Client: Which surface of the target does this binder cover?

Consultant: A mostly helical face of a bacterial MarR family transcriptional regulator, running from a hydrophobic patch to an arginine-rich region around a loop.

Client: The target sequence is: MTEPLSKRRLKLWIRLLRVTRLAEGDLREFLRVAHQSTLPRFDVMAALHRAGEALTMSELSHQLLVSNGNTTTVVDRLEKDGMVVRTPSVSDRRIVHVAFTAAGRRHFERQAADHEARVNELFARVSAADLDLLDGLLQRMTPASTTPPSTAPASTTPASTTRTTAHDIDG

The starting 69-residue minibinder is: GKLERLASLAYEANSILDKIGEMTDEVVEYEIEGNLGGEEQEKMEELLKEIREATDKVNEITKIIIEMM

A model of the two together, with the target as the first chain:
Amino acid sequence: MTEPLSKRRLKLWIRLLRVTRLAEGDLREFLRVAHQSTLPRFDVMAALHRAGEALTMSELSHQLLVSNGNTTTVVDRLEKDGMVVRTPSVSDRRIVHVAFTAAGRRHFERQAADHEARVNELFARVSAADLDLLDGLLQRMTPASTTPPSTAPASTTPASTTRTTAHDIDG
Amino acid sequence: GKLERLASLAYEANSILDKIGEMTDEVVEYEIEGNLGGEEQEKMEELLKEIREATDKVNEITKIIIEMM
Repeated sequence: MTEPLSKRRLKLWIRLLRVTRLAEGDLREFLRVAHQSTLPRFDVMAALHRAGEALTMSELSHQLLVSNGNTTTVVDRLEKDGMVVRTPSVSDRRIVHVAFTAAGRRHFERQAADHEARVNELFARVSAADLDLLDGLLQRMTPASTTPPSTAPASTTPASTTRTTAHDIDG
Repeated sequence: GKLERLASLAYEANSILDKIGEMTDEVVEYEIEGNLGGEEQEKMEELLKEIREATDKVNEITKIIIEMM
């Protein structure tokens, strides 16, 4: 009577792909026009912001949400623009720590605020009830190996700020 | 079969879109640097051409996918 589930699920994948690619393209254009920046630059700075401290190049690469092999190149560019600084480790000069400059942190915080506003506009037709439904569906489609972020609004414990999130795969 | 071909086309389109994104980021890096020499200008123009060609290919593939769905 209706299409097989396998075909309907493939169409779902194509629709999801289209939505994510449209959103990614909008974000790239927004970063280019408003901030003279790129997704890889944004991803590196976002990783540093989430960490709240300097990261080694290895740690930074593992925490990037965008898969690419050019972390060193992006860090070079960010350092050239005064957004980050690299410092060799005293104990092992082959290890390099990457940290925000004050200017870089302020720059990223403006980008992050504008990005949230842009995403809000992009998905303005999706209601709160729709979001709840979608969150549940998307979570079902994601392997259980993803650790949910700490959502407990605790007036105590800063433990969530020290947790390593290397096994989180949700963007 | 038809389902396998549809999936293959979708994955190909996704792969090309990833490349378009990477090339677009590189073009932006040239725009950020500015003051381009002749060699750098030629590289940027080549990237823009490749982006256009890849975009045309994605559009072609997408049309086929929609017709098969």

How do they meet?

Consultant: Mainly through the binder's first helix. Its L3, L6, A10 and Y11 cover the patch around target L10, W13 and I14, while its D18, D25 and E29 pair with arginines. All structures and outcomes here are computed, not measured. We compare each design with the reference, the best design so far.

Client: If the binder carried A10->F, would it bind more strongly?

Consultant: No, predicted binding stays about the same. Either side chain rests on target I14 from the first helix. New contacts elsewhere, binder A7 with target L10 and binder E26 with target R77, bring no net gain, so alanine stays.

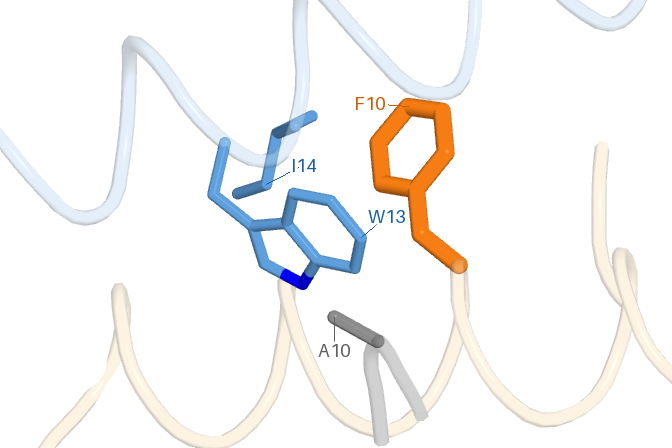
A10->F near target W13 and I14, with the old side chain gray, the new one orange and target residues blue. In every panel, a dashed line is a polar contact in that particular model; only those that persist from model to model count as bonds in the text.

Client: Should I32->T be considered a gain-of-binding variant?

Consultant: No, it is predicted to lose a great deal of binding. Binder I32, late in the first helix, leans on target Q36, and with threonine the binder cannot be placed reliably. The larger, nonpolar side chain probably helps seat this end.

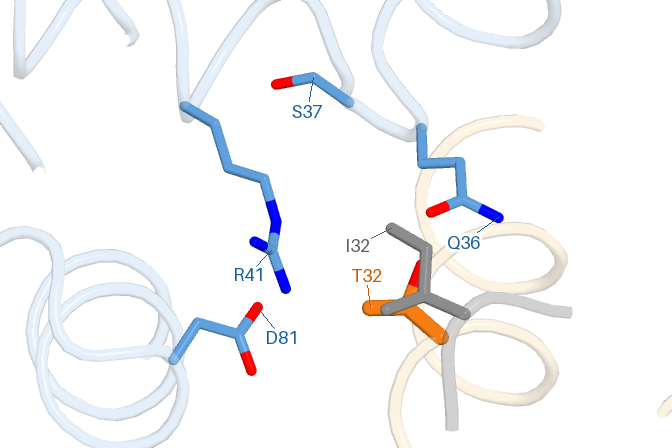
I32->T laid onto the reference pose, with target Q36, S37, R41 and D81.

Client: Does N14->D/G21->A raise affinity?

Consultant: Yes, predicted affinity improves, and this becomes the reference. In the first helix, D14 still touches target L17 and R21, and the hydrogen bond to R21 becomes a salt bridge. A21, like the glycine, only grazes target R28, but alanine generally steadies a helix. The pose also shifts, and neither mutation can take the credit alone.

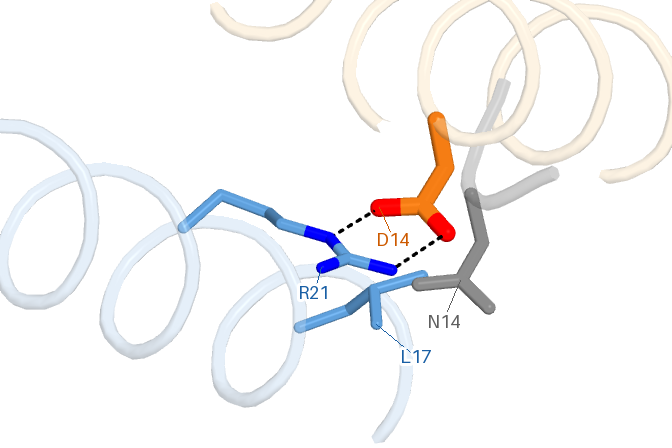
N14->D with target L17 and R21.

Client: Would A10->F strengthen binding on this new reference?

Consultant: No, modelled binding weakens. The ring reaches target L10 and W13 as well as I14, but binder Y11 loses target I14 and L17. The neighboring aromatics may compete for the patch in this background.

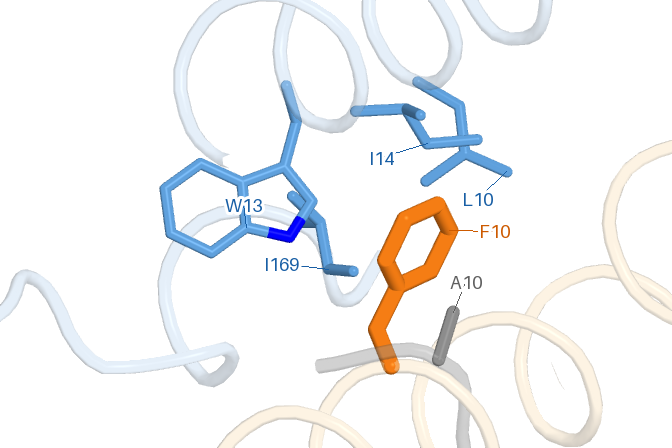
A10->F with target L10, W13, I14 and I169, the old binder laid onto the new pose.

Client: Is A10->F/Y30->L a gain-of-binding design?

Consultant: No, predicted binding falls sharply, and no dependable pose emerges. In the reference, A10 touches target I14, while Y30, further along the first helix, has no steady partner. This pair alone cannot apportion the loss.

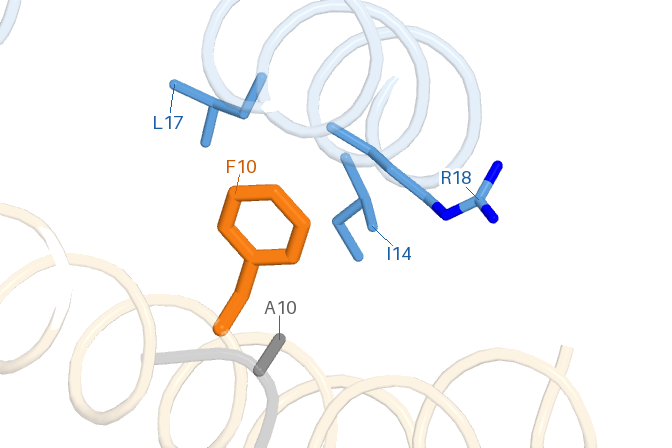
A10->F with target I14, L17 and R18.

Client: Is G34->K a gain-of-affinity mutation?

Consultant: No, it greatly reduces computed affinity. Neither residue at this loop position holds the target, yet the pose shifts, binder Y11 loses target I14 and L17, and binder K2 approaches the like-charged target K7. Glycine may permit a turn that lysine strains.

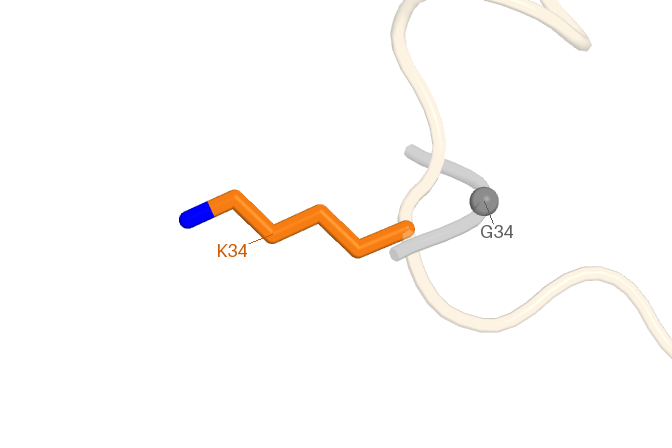
G34->K, with no target residue close enough to draw.

Client: With A10->F/E46->K, would binding get stronger?

Consultant: No, it is expected to weaken. F10 adds target W13 and L17 to its I14 contact, while position 46, in the second helix, has no steady contact either way. In the shifted pose, binder Y11 again loses target I14 and L17, and binder E26 loses target R77.

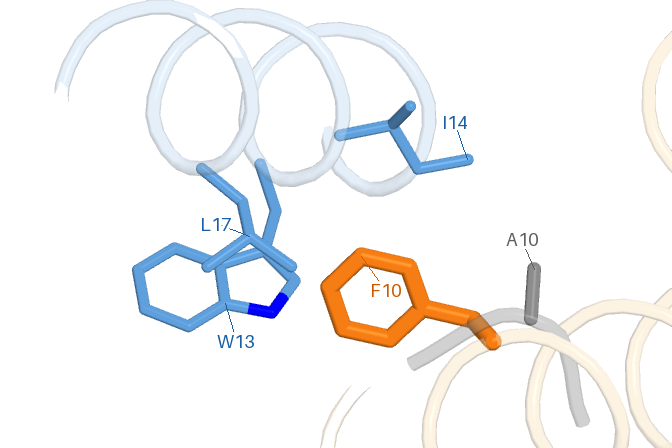
A10->F with target W13, I14 and L17, the old binder laid onto the new pose.

Client: Should T24->N count as a gain in binding?

Consultant: No, the predicted loss is large. This first-helix position has no lasting target contact before or after, but the binder moves, and its E31 and E45 lose their salt bridges to target R32. The cause may lie in the binder's own packing.

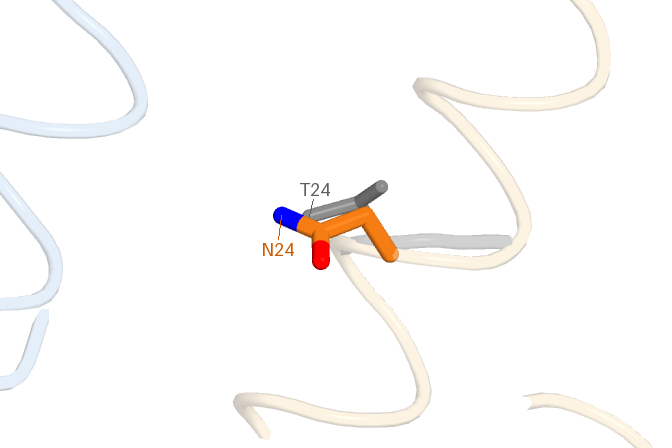
T24->N, with no target residue near enough to show.

Client: Does Y30->L alone improve affinity?

Consultant: No, modelled affinity drops steeply, leaving the binder's placement uncertain. This mutation could therefore account for the large loss with A10->F/Y30->L. Since Y30 has no steady target partner, the contacts don't explain why.

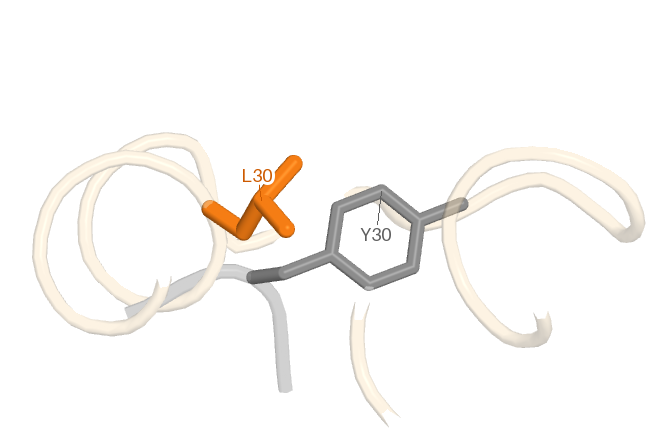
Y30->L, with no target residue within drawing range.

Client: If the binder carried A21->D, would it hold more tightly?

Consultant: No, it is predicted to bind far more weakly. A21 lies at the edge of target R28, but aspartate yields no trustworthy pose despite the opposite charge. With glycine and alanine both tolerated, this spot probably needs something small and uncharged.

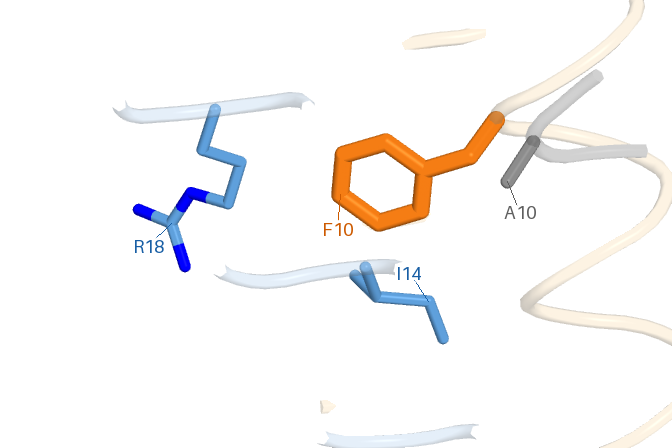
A10->F with target I14 and R18.

Client: That skips over A10->F/E31->Q. Does it gain binding?

Consultant: No, it loses predicted binding. F10 touches only target I14, as alanine does. In the first helix, neutral Q31 gives up E31's salt bridge to target R32, and binder E45 and L48 also leave R32 as the pose shifts. Either mutation may contribute.

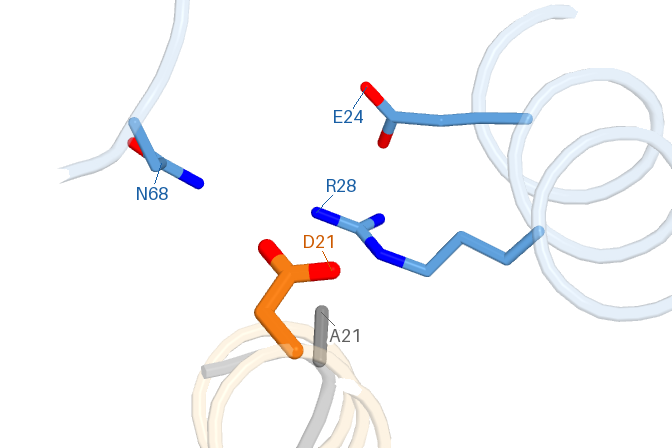
A21->D laid onto the reference pose, with target E24, R28 and N68.

Client: Is I66->T a gain-of-affinity mutation?

Consultant: No, computed affinity is much lower. From the second helix, I66 nestles against target I14, R15 and R18, whereas the threonine design finds no reliable pose. A smaller, polar side chain likely covers that isoleucine and the arginine stems poorly.

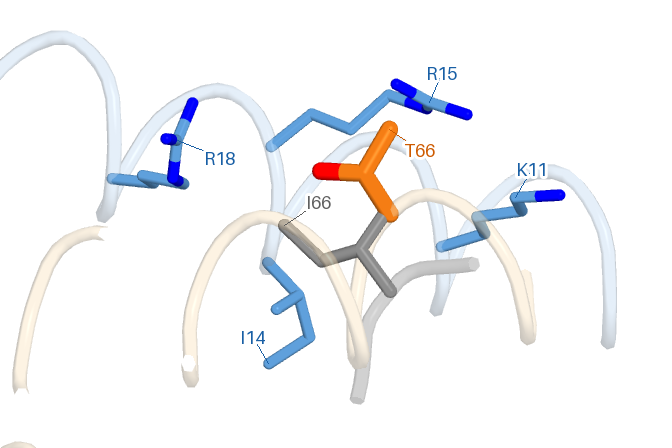
I66->T laid onto the reference pose, with target K11, I14, R15 and R18.

Client: Would E46->K by itself strengthen binding?

Consultant: No, predicted binding stays about level, and the reference stands. Neither side chain engages the target steadily, which suggests that A10->F drives the loss when the two are paired.

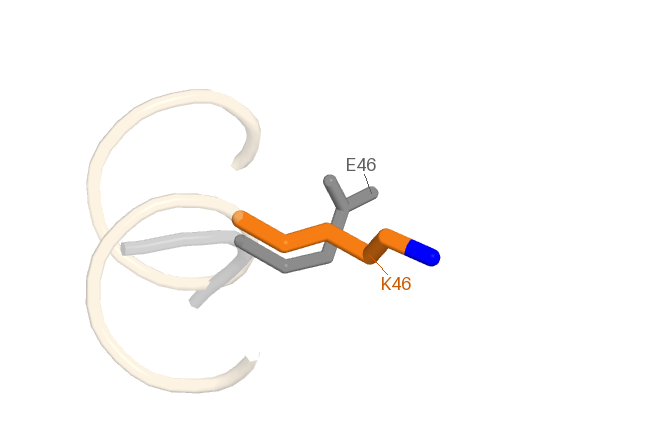
E46->K, with no target residue close enough to draw.

Client: Should N59->S be considered a gain-of-binding variant?

Consultant: No, it loses heavily in the predictions. N59, in the second helix, lies against target L22, and with serine the pose is unresolved. Serine may be too short to keep that contact.

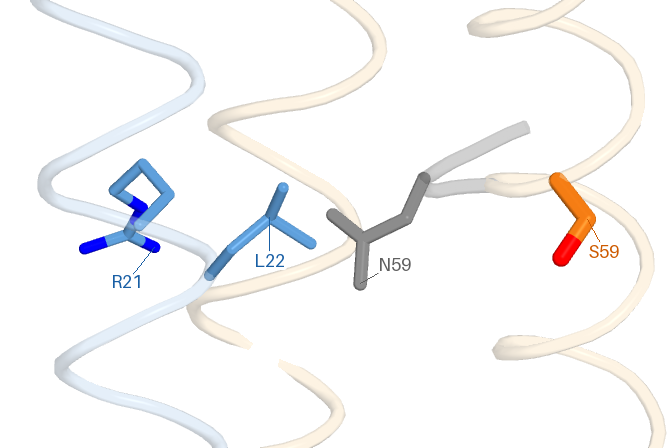
N59->S with target R21 and L22.

Client: Does E22->R/E33->Q raise affinity?

Consultant: No, it reduces expected affinity. These first-helix glutamates only brush target N68 and R77, respectively, and their replacements make no steady contact. The pose shifts, and binder D18 loses its salt bridge to target R21. Less negative charge may suit this arginine-rich face poorly, though neither mutation is isolated.

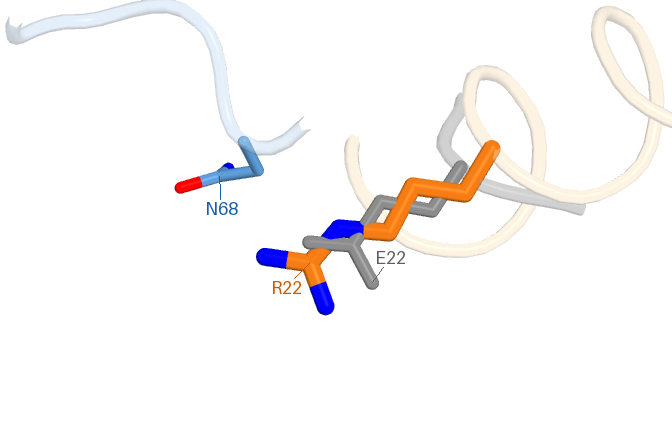
E22->R with target N68.

Client: If the binder carried E26->D/K63->G, would binding get stronger?

Consultant: No, modelled binding weakens. The shorter D26 loses the first helix's E26 salt bridge to target R77. In the second helix, K63 rests on target R18, which glycine scarcely reaches. Either loss could matter, and glycine may also loosen the helix.

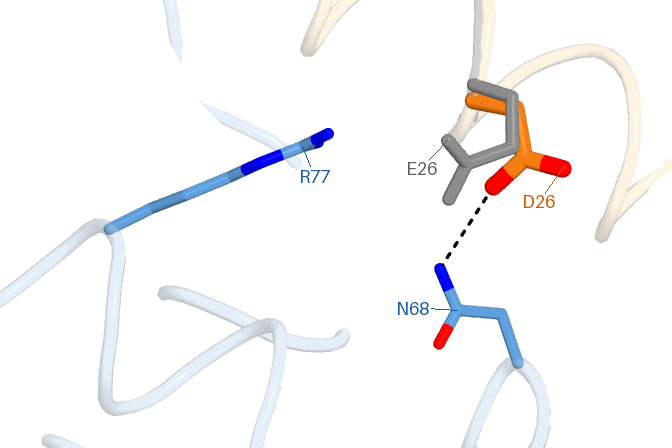
E26->D with target N68 and R77.

Client: Is D14->F a gain-of-binding variant?

Consultant: Yes, it gains predicted binding and becomes the reference. F14 gives up the salt bridge to target R21 but keeps touching L17 and R21, and adds target I14 and R18. Binder T62 also gains a hydrogen bond to R18. Covering these hydrophobic residues and arginine stems seems worth more than the charge pair.

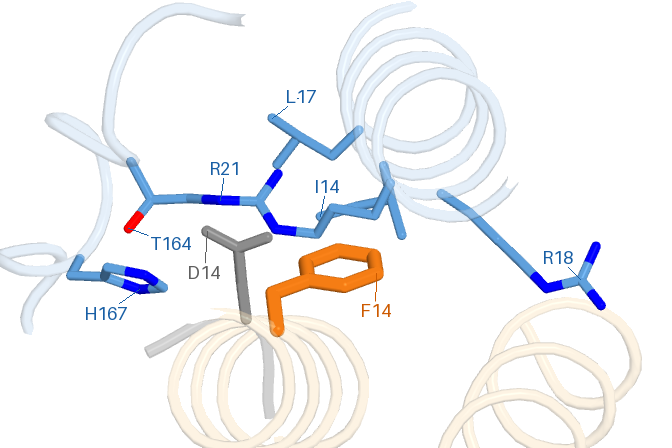
D14->F with target I14, L17, R18, R21, T164 and H167.

Client: Which design is best overall?

Consultant: The one carrying N14->F/G21->A relative to the start. It is predicted to bind far better, with a confidently modelled interface. Its sequence is: GKLERLASLAYEAFSILDKIAEMTDEVVEYEIEGNLGGEEQEKMEELLKEIREATDKVNEITKIIIEMM

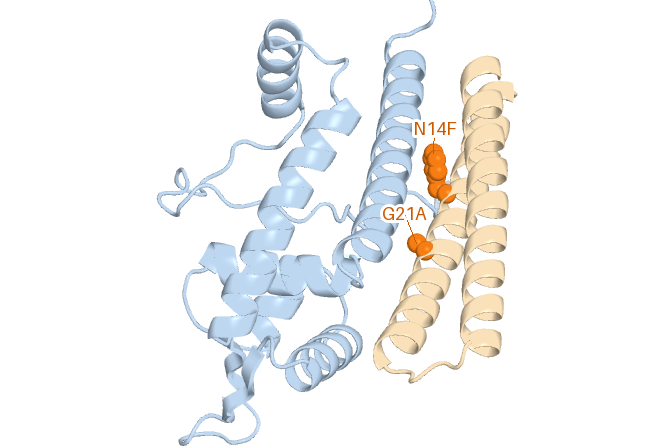
The final complex, with the target pale blue, the binder pale orange and the N14->F/G21->A side chains as orange spheres.

Client: So what does this target want from a binder?

Consultant: The predictions favor nonpolar cover around target I14 and L17, from binder F14, Y11 and I66, with a small A10 alongside. They favor acids facing the arginines: binder D18 at target R21, D25 at R28, E26 and E29 at R77, and E45 at R32. Binder position 21 is best kept small, with I32 against target Q36 and N59 against target L22.

They argue against smaller polar replacements at binder 32, 59 and 66, aspartate at 21 and phenylalanine at 10. They also favor keeping binder T24, Y30 and G34, where the mutations tried are costly even though these residues make no steady target contact.